Substitutions in a minibinder against a thioredoxin-dependent peroxiredoxin

The binder covered a surface of the thioredoxin-dependent peroxiredoxin made of two neighboring patches. One was a loop running into the start of a helix, with a lysine and an arginine close at hand, and the other was a pair of strands bearing aromatic residues and lysines. All structures and binding outcomes described here were predicted from models of the complex, not measured.

Target sequence: MSRPSEGEPAPHFELTADDGSPVSNESLAGKRYVLYFYPKDDTPGCTTQACSLRDNFGRVMATGIEVFGVSPDSVKSHVKFREKYGLPYRLLADLGHQVADAFGVWVEKSFAGKTYKGVERSSFIIGPDGRIEHVLARVKPIEHVDLVLEALAS

Starting binder, 87 residues: ESPEELAEEAGLVSHFIMDEDDEYSIYIEDKDGKSLASFRLKDDPENNTYIVSYKRPYARGAFSVEKEIGMQAFENVVKRFIRRNYL

Modelled complex:
């Protein structure tokens, strides 16, 4: 799958959050939200990204938007990650990377002659009508929160 | 034999992360999710080499490797760690 474009309907998803609640396109209908995809809980880049969102969460919430982090980690892993760093938003367990694949962010990566598949660090801002309003592709962890706030101000 | 196969043989979990662009990391955990070690292969274009770095409970370090053998050298470091400590 390729990444969907701005203006397109968000791909279908239904995932279990770290608090055990189901989160889906249907449950979020009428709401504006960020889905941000990241490779793995409690790694340096993912921690930087998560903590930056936490530290700026008042500014993010002032926009009225909901925030969800998505990775292939289990609910149990997400609970540990959220508790360890005091994250004020929910994390969604994409076991088997199926939602990442549907959003076109389960991609082939290569380095030093070796290839593998992994999660591309990308974010989607989805509007109340279920359409993608902004795509933030290949986001660097330190830049993520500013890019989200900039997109929401536009 | 890949580091992933060796980790599985040892009853460990390995995670392969390319965090952003120019590096490749392997995280080794036990089956309960406890971090045991991490290893990173990073591009050093200024010296036309790779840098292999590692972090363990009581040791960390780094060294340069020629790009020609960089991935092989990196994987050998990871495999040696697993063999010496868990097999």
């Amino acid at each position: 799958m390729s990444r969907p474009s701005e203006g397109e309907p968000a791909p279908h998803f239904e995932l279990t959050a770290d608090d055990g609640s189901p989160v889906s396109n249907e449950s979020l209908a009428g709401k504006r939200y960020v889905l941000y995809f990241y490779p793995k809980d409690d790694t340096p880049g993912c921690t930087t990204q998560a903590c930056s969102l936490r530290d700026n969460f008042g500014r993010v919430m002032a926009t009225g938007i909901e925030v969800f982090g998505v990775s292939p980690d289990s609910v149990k892993s997400h609970v540990k990650f959220r508790e360890k760093y005091g994250l004020p938003y929910r994390l969604l367990a994409d076991l088997g990377h199926q939602v990442a694949d549907a959003f076109g962010v389960w991609v082939e990566k290569s380095f030093a002659g070796k290839t593998y598949k992994g999660v591309e660090r990308s974010s989607f801002i989805i509007g109340p009508d279920g359409r993608i309003e902004h795509v933030l592709a290949r986001v660097k962890p330190i830049e993520h929160v500013d890019l989200v706030l900039e997109a929401l101000a536009s | 034999e890949s580091p992933e196969e060796l980790a599985e043989e040892a009853g460990l979990v390995s995670h392969f992360i390319m965090d952003e662009d120019d590096e490749y990391s392997i995280y080794i955990e036990d089956k309960d999710g406890k971090s045991l070690a991490s290893f990173r292969l990073k591009d050093d274009p200024e010296n036309n080499t790779y840098i292999v770095s590692y972090k363990r409970p009581y040791a960390r370090g780094a060294f340069s490797v020629e790009k020609e053998i960089g991935m092989q050298a990196f994987e050998n470091v990871v495999k040696r760690f697993i063999r010496r400590n868990y097999l």

Each variant carried one substitution and was compared with the reference, the best design up to that point, beginning with the starting binder. Substitutions always refer to binder positions.

Variant 1. M18G removed a loop side chain that lay against target K109, S110, F111 and Y116, at a position whose backbone hydrogen-bonded to Y116. The result was a predicted gain, and this variant became the reference. The G18 backbone bonded to target K109, and binder Y24 gained contact with target K114. Glycine may have let the loop settle in a way that outweighed the lost packing.

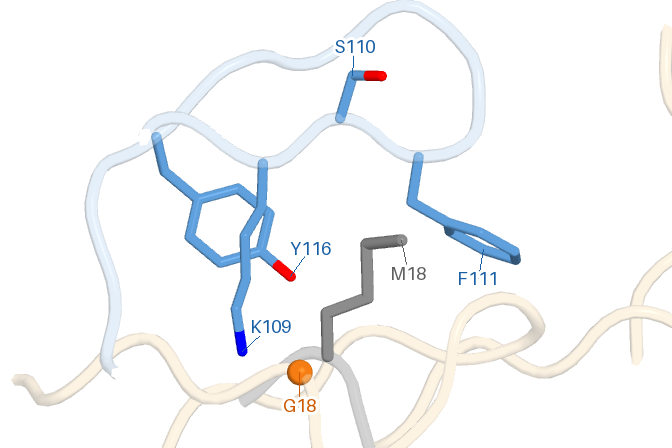
M18G beside target K109, S110, F111 and Y116, with the old side chain in gray, the new residue in orange and target residues in blue. Throughout, dashed lines are the polar contacts of just the one model drawn; the text counts only contacts that most of the models share.

Variant 2. Y50V changed a tyrosine in strand 4 that rested on target F111 and A112. It was computed to be strongly unfavorable. V50 made no lasting contact with the target, and binder Y24 lost target K114, although binder M71 now touched F111. Valine was probably too short to cover this patch.

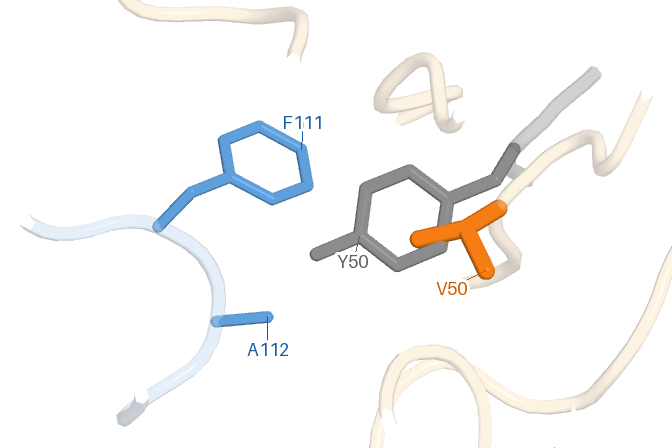
Y50V with target F111 and A112.

Variant 3. D19N replaced a loop aspartate that formed a salt bridge with target R121 and hydrogen bonds to target T43 and the G45 backbone. A predicted loss followed. N19 only grazed R121, and the bond from binder G18 to target K109 also disappeared. Asparagine is close to aspartate in size, which suggested that the charged carboxylate mattered.

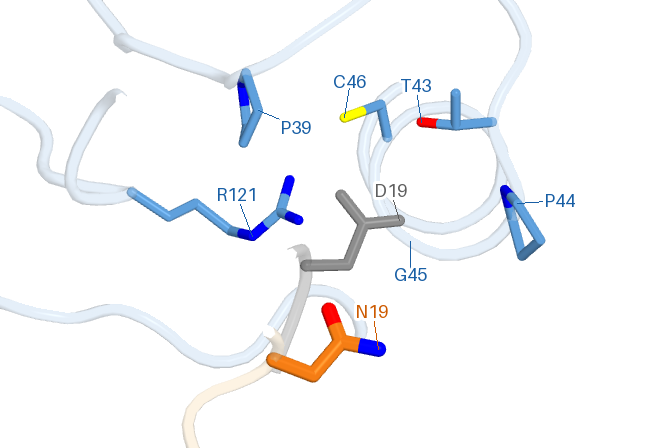
D19N with target T43, G45, C46 and R121.

Variant 4. Y24E put glutamate in strand 2, where tyrosine had packed against target F111, K114 and Y116. The predicted loss was large. The binder could not be placed on the target reliably, so no new contacts could be assigned. A charged side chain was presumably a poor replacement for a ring between aromatic neighbors.

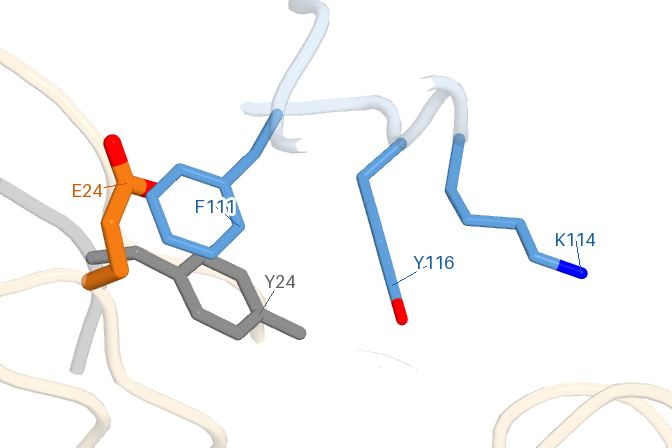
Y24E with target F111, K114 and Y116.

Variant 5. G18Y added a ring where glycine had bonded to target K109 through its backbone. This was computed to be unfavorable. Y18 lay against target K109 and G118, but the backbone bond was gone, as was the bond from binder D19 to target G45. Both methionine and tyrosine trailed glycine, so bulk here may have hindered the seating of the loop.

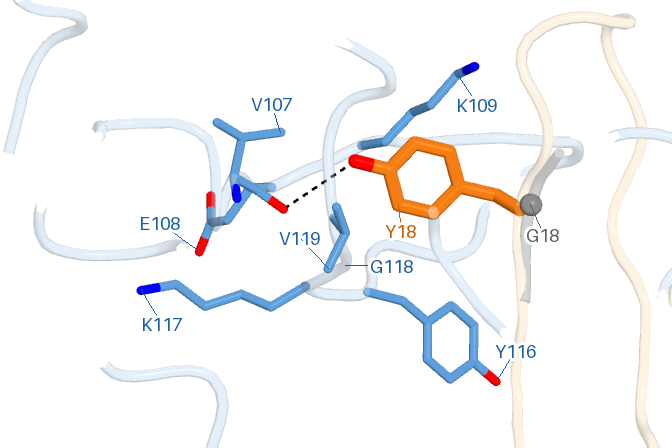
G18Y with target K109, Y116, G118 and their neighbors.

Variant 6. D21E lengthened an acidic loop residue that only brushed target F111. The prediction was essentially unchanged, and the reference was kept. E21 remained just as peripheral, and several contacts elsewhere shifted without net effect. Keeping the charge at the edge of the interface probably made the extra length tolerable.

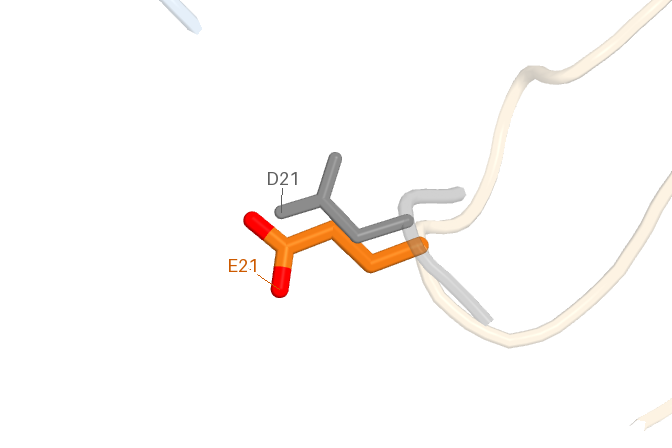
D21E, with no target residue near enough to be drawn.

Variant 7. D22P placed proline at the next loop position, where aspartate also had only marginal contact with target F111. It gave a predicted loss. P22 came no more into contact, while binder D19, Y24 and D43 lost their contacts with target G45, K114 and F111, respectively. The aspartate may have supported the loop's shape.

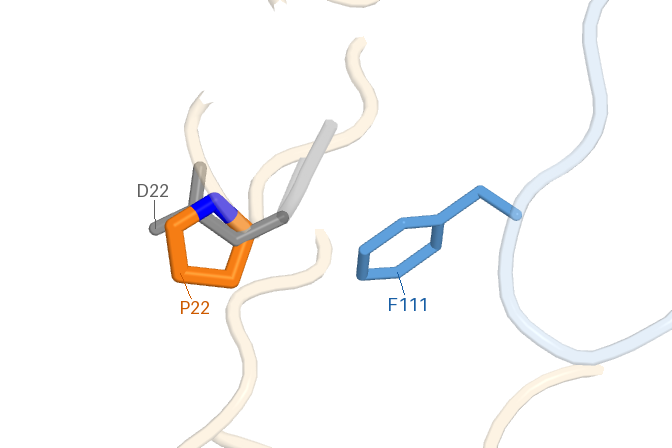
D22P with target F111.

Variant 8. D19S shortened the aspartate that engaged target T43, G45 and R121. The substitution was computed to be unfavorable. S19 held no stable contact with the target, likely because serine had neither the reach nor the charge for this site.

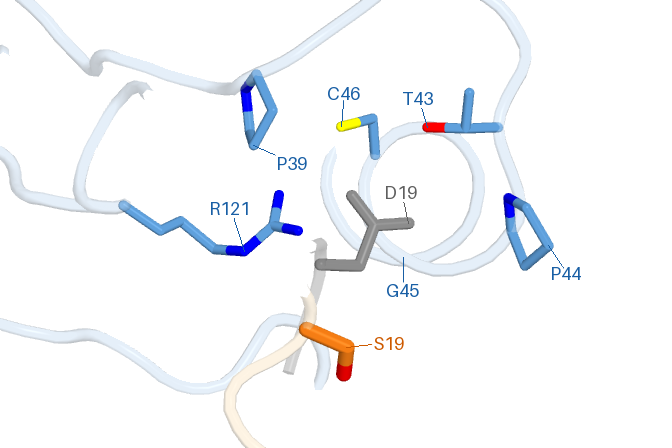
D19S with target T43, G45, C46 and R121.

Variant 9. D19T set a branched, hydroxyl-bearing residue in place of the same partner of target T43, G45 and R121. The outcome was a predicted loss. T19 kept only a glancing contact with R121, suggesting that a hydroxyl could not stand in for the carboxylate.

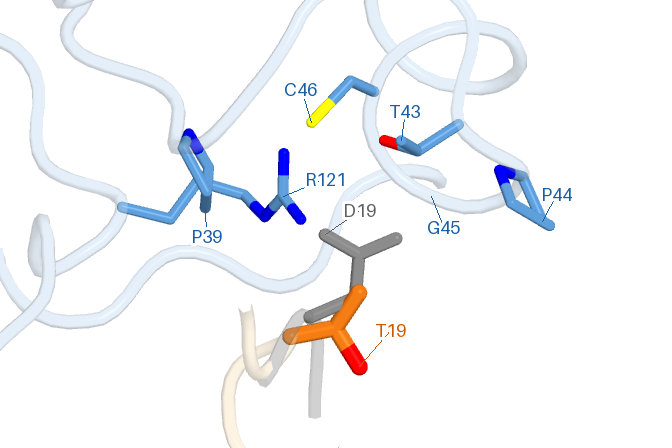
D19T with target T43, G45, C46 and R121.

Variant 10. D19Q exchanged that aspartate, with its two hydrogen-bond partners and its salt bridge, for a longer amide. It was computed to be unfavorable. Q19 did hydrogen-bond to target T43 and R121, but lacked the salt bridge and the bond to G45. All four neutral replacements therefore pointed to charge, which suits both an arginine and the free backbone NH groups at the start of a helix.

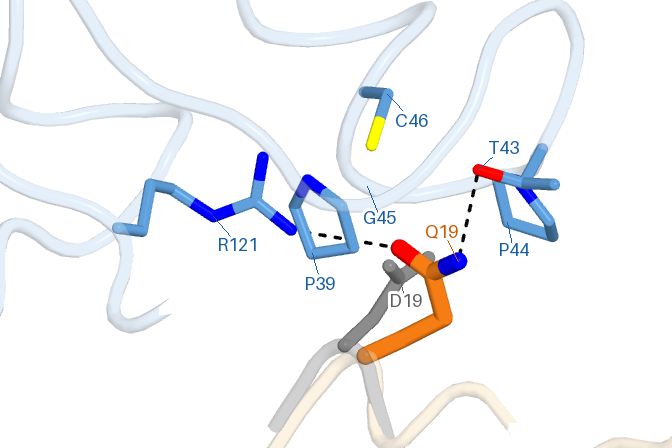
D19Q with target T43, G45, C46 and R121.

Variant 11. E20K reversed the charge of a loop residue at the fringe of target K140 and P141. The reversal brought a predicted loss. K20 only skimmed target G45. Such faint contacts explained little, though a positive charge near target K140 and R121 may have been repelled.

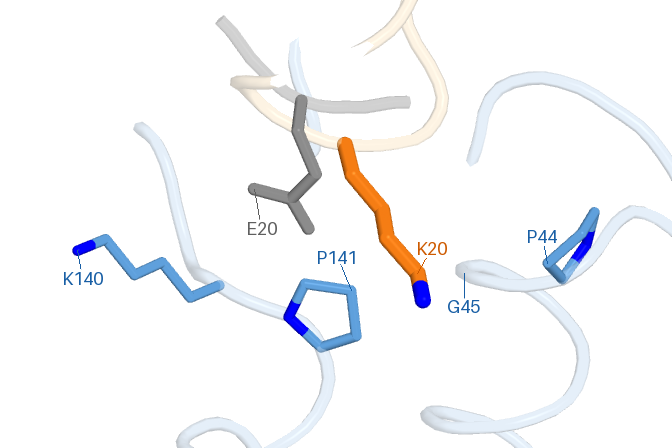
E20K with target P44, G45, K140 and P141.

Variant 12. F16I replaced a phenylalanine in strand 1 that scarcely reached target Y116. It was computed to be favorable, making F16I+M18G the reference. I16 packed against Y116. Its β-branched side chain, well suited to strands, may have fitted that ring more readily or steadied the strand leading into the loop.

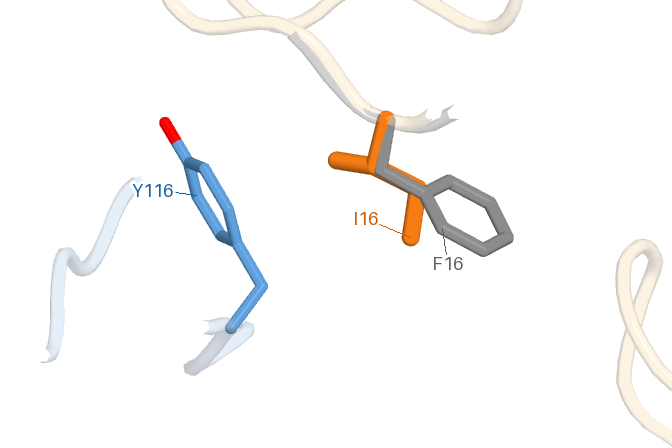
F16I with target Y116.

Variant 13. Y24R substituted arginine for the tyrosine lying among target F111, K114 and Y116. A large predicted loss resulted. R24 retained only the F111 contact. Arginine probably could not reproduce the ring's broad packing, and it brought a positive charge toward K114.

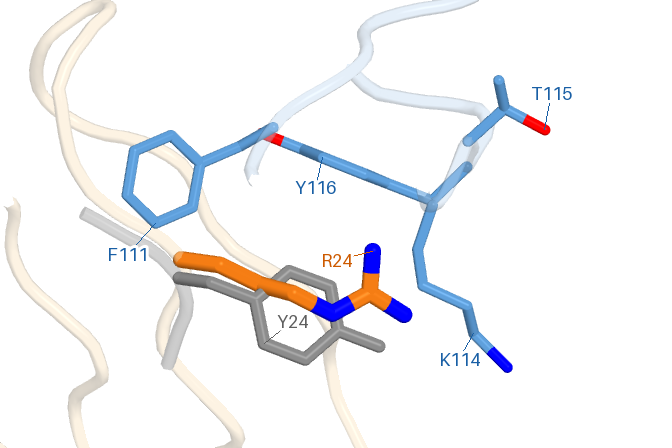
Y24R with target F111, K114, T115 and Y116.

Variant 14. D22A trimmed the loop aspartate at the margin of target F111 to a methyl group. This was computed to be unfavorable. A22 stayed marginal, and binder D19 lost its bond to the target G45 backbone. Proline had broken the same bond, hinting that removal of the aspartate was the shared cause.

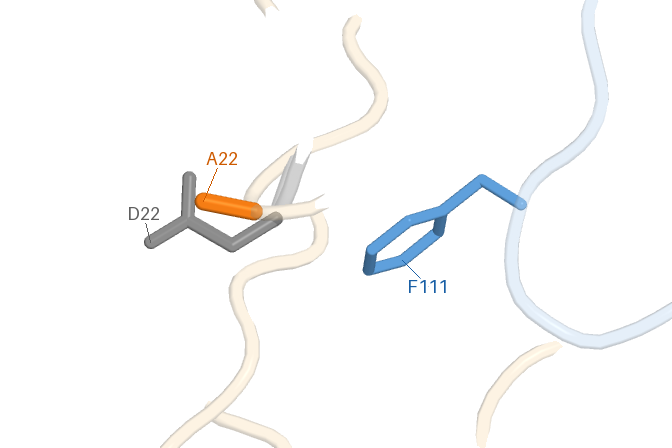
D22A with target F111.

Variant 15. Y24D introduced a short acid in place of the ring that contacted target F111, K114 and Y116. It was computed to be highly unfavorable. D24 touched only F111, and the binder shifted on the target. Binder G18 and D19 lost their bonds to target K109 and G45, and binder E29 approached the like-charged target D73. Large losses with either charge implied that the tyrosine's packing helped position the whole binder.

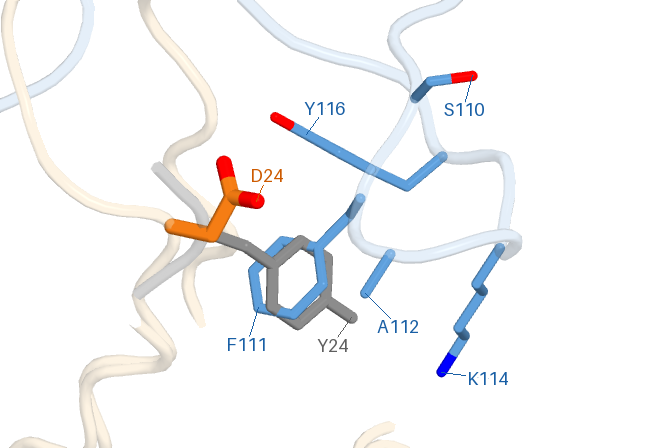
Y24D with target S110, F111, A112, K114 and Y116.

Variant 16. D22Y placed an aromatic residue where aspartate had just brushed target F111. The variant showed a predicted loss. Y22 made no firmer contact, and binder D43 came away from F111. Direct contacts did not explain why aspartate outdid all three replacements, leaving an indirect role in loop shape or charge as a plausible reason.

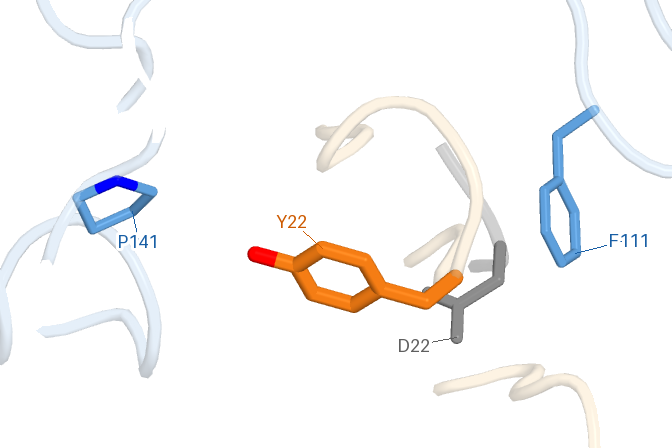
D22Y with target F111 and P141.

Variant 17. Y27G removed a strand 2 side chain that leaned on target K40 and T43. The removal was computed to be unfavorable. G27 had no persistent target contact and binder I17 lost target P39, although binder D19 added a backbone bond to target R121. The ring's packing was probably missed, and glycine may also have loosened the strand.

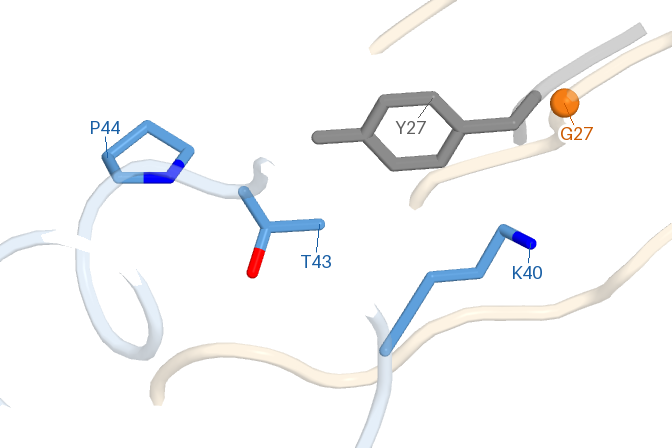
Y27G with target K40, T43 and P44.

Variant 18. G33E added an acidic side chain at a loop position that had no consistent target contact. It produced a predicted gain and was carried forward. E33 hydrogen-bonded to target S74, binder D32 and D19 gained backbone bonds to target K76 and R121, respectively, and binder E20 packed against target P141. The glutamate likely extended the interface toward an adjacent helix.

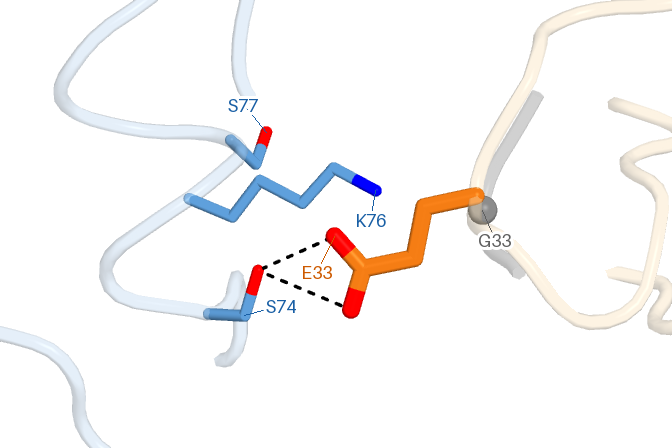
G33E with target S74, K76 and S77.

The best design overall was F16I+M18G+G33E, which showed a large predicted gain over the starting binder and a confidently modeled interface.

Final binder: ESPEELAEEAGLVSHIIGDEDDEYSIYIEDKDEKSLASFRLKDDPENNTYIVSYKRPYARGAFSVEKEIGMQAFENVVKRFIRRNYL

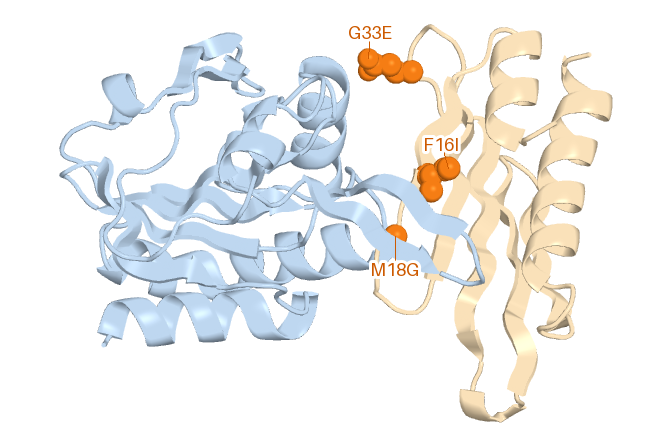
The whole final complex, with the target in pale blue, the binder in pale orange and the side chains that differ from the start as orange spheres.

The predictions favored a binder that met the target's aromatic patch with rings and its polar site with an acid. Binder Y24, on target F111, K114 and Y116, and binder Y50, on target F111 and A112, were the costliest residues to replace. Binder D19 supplied the carboxylate for target T43, R121 and the backbone of G45 and C46, while binder Y27 covered target K40 and T43. Binder H15, I17 and E29 around target K40, and binder L41, D43, M71 and E75 around target F111 and K114, also made contacts but were not varied.

Around these anchors, the models preferred isoleucine at binder position 16, glycine at 18, a hydrogen-bonding glutamate at 33 and the original acids at 20 and 22, with either acid tolerated at 21. They disfavored charged residues at 24, smaller side chains at 27 or 50, neutral residues at 19, bulk at 18 and lysine at 20.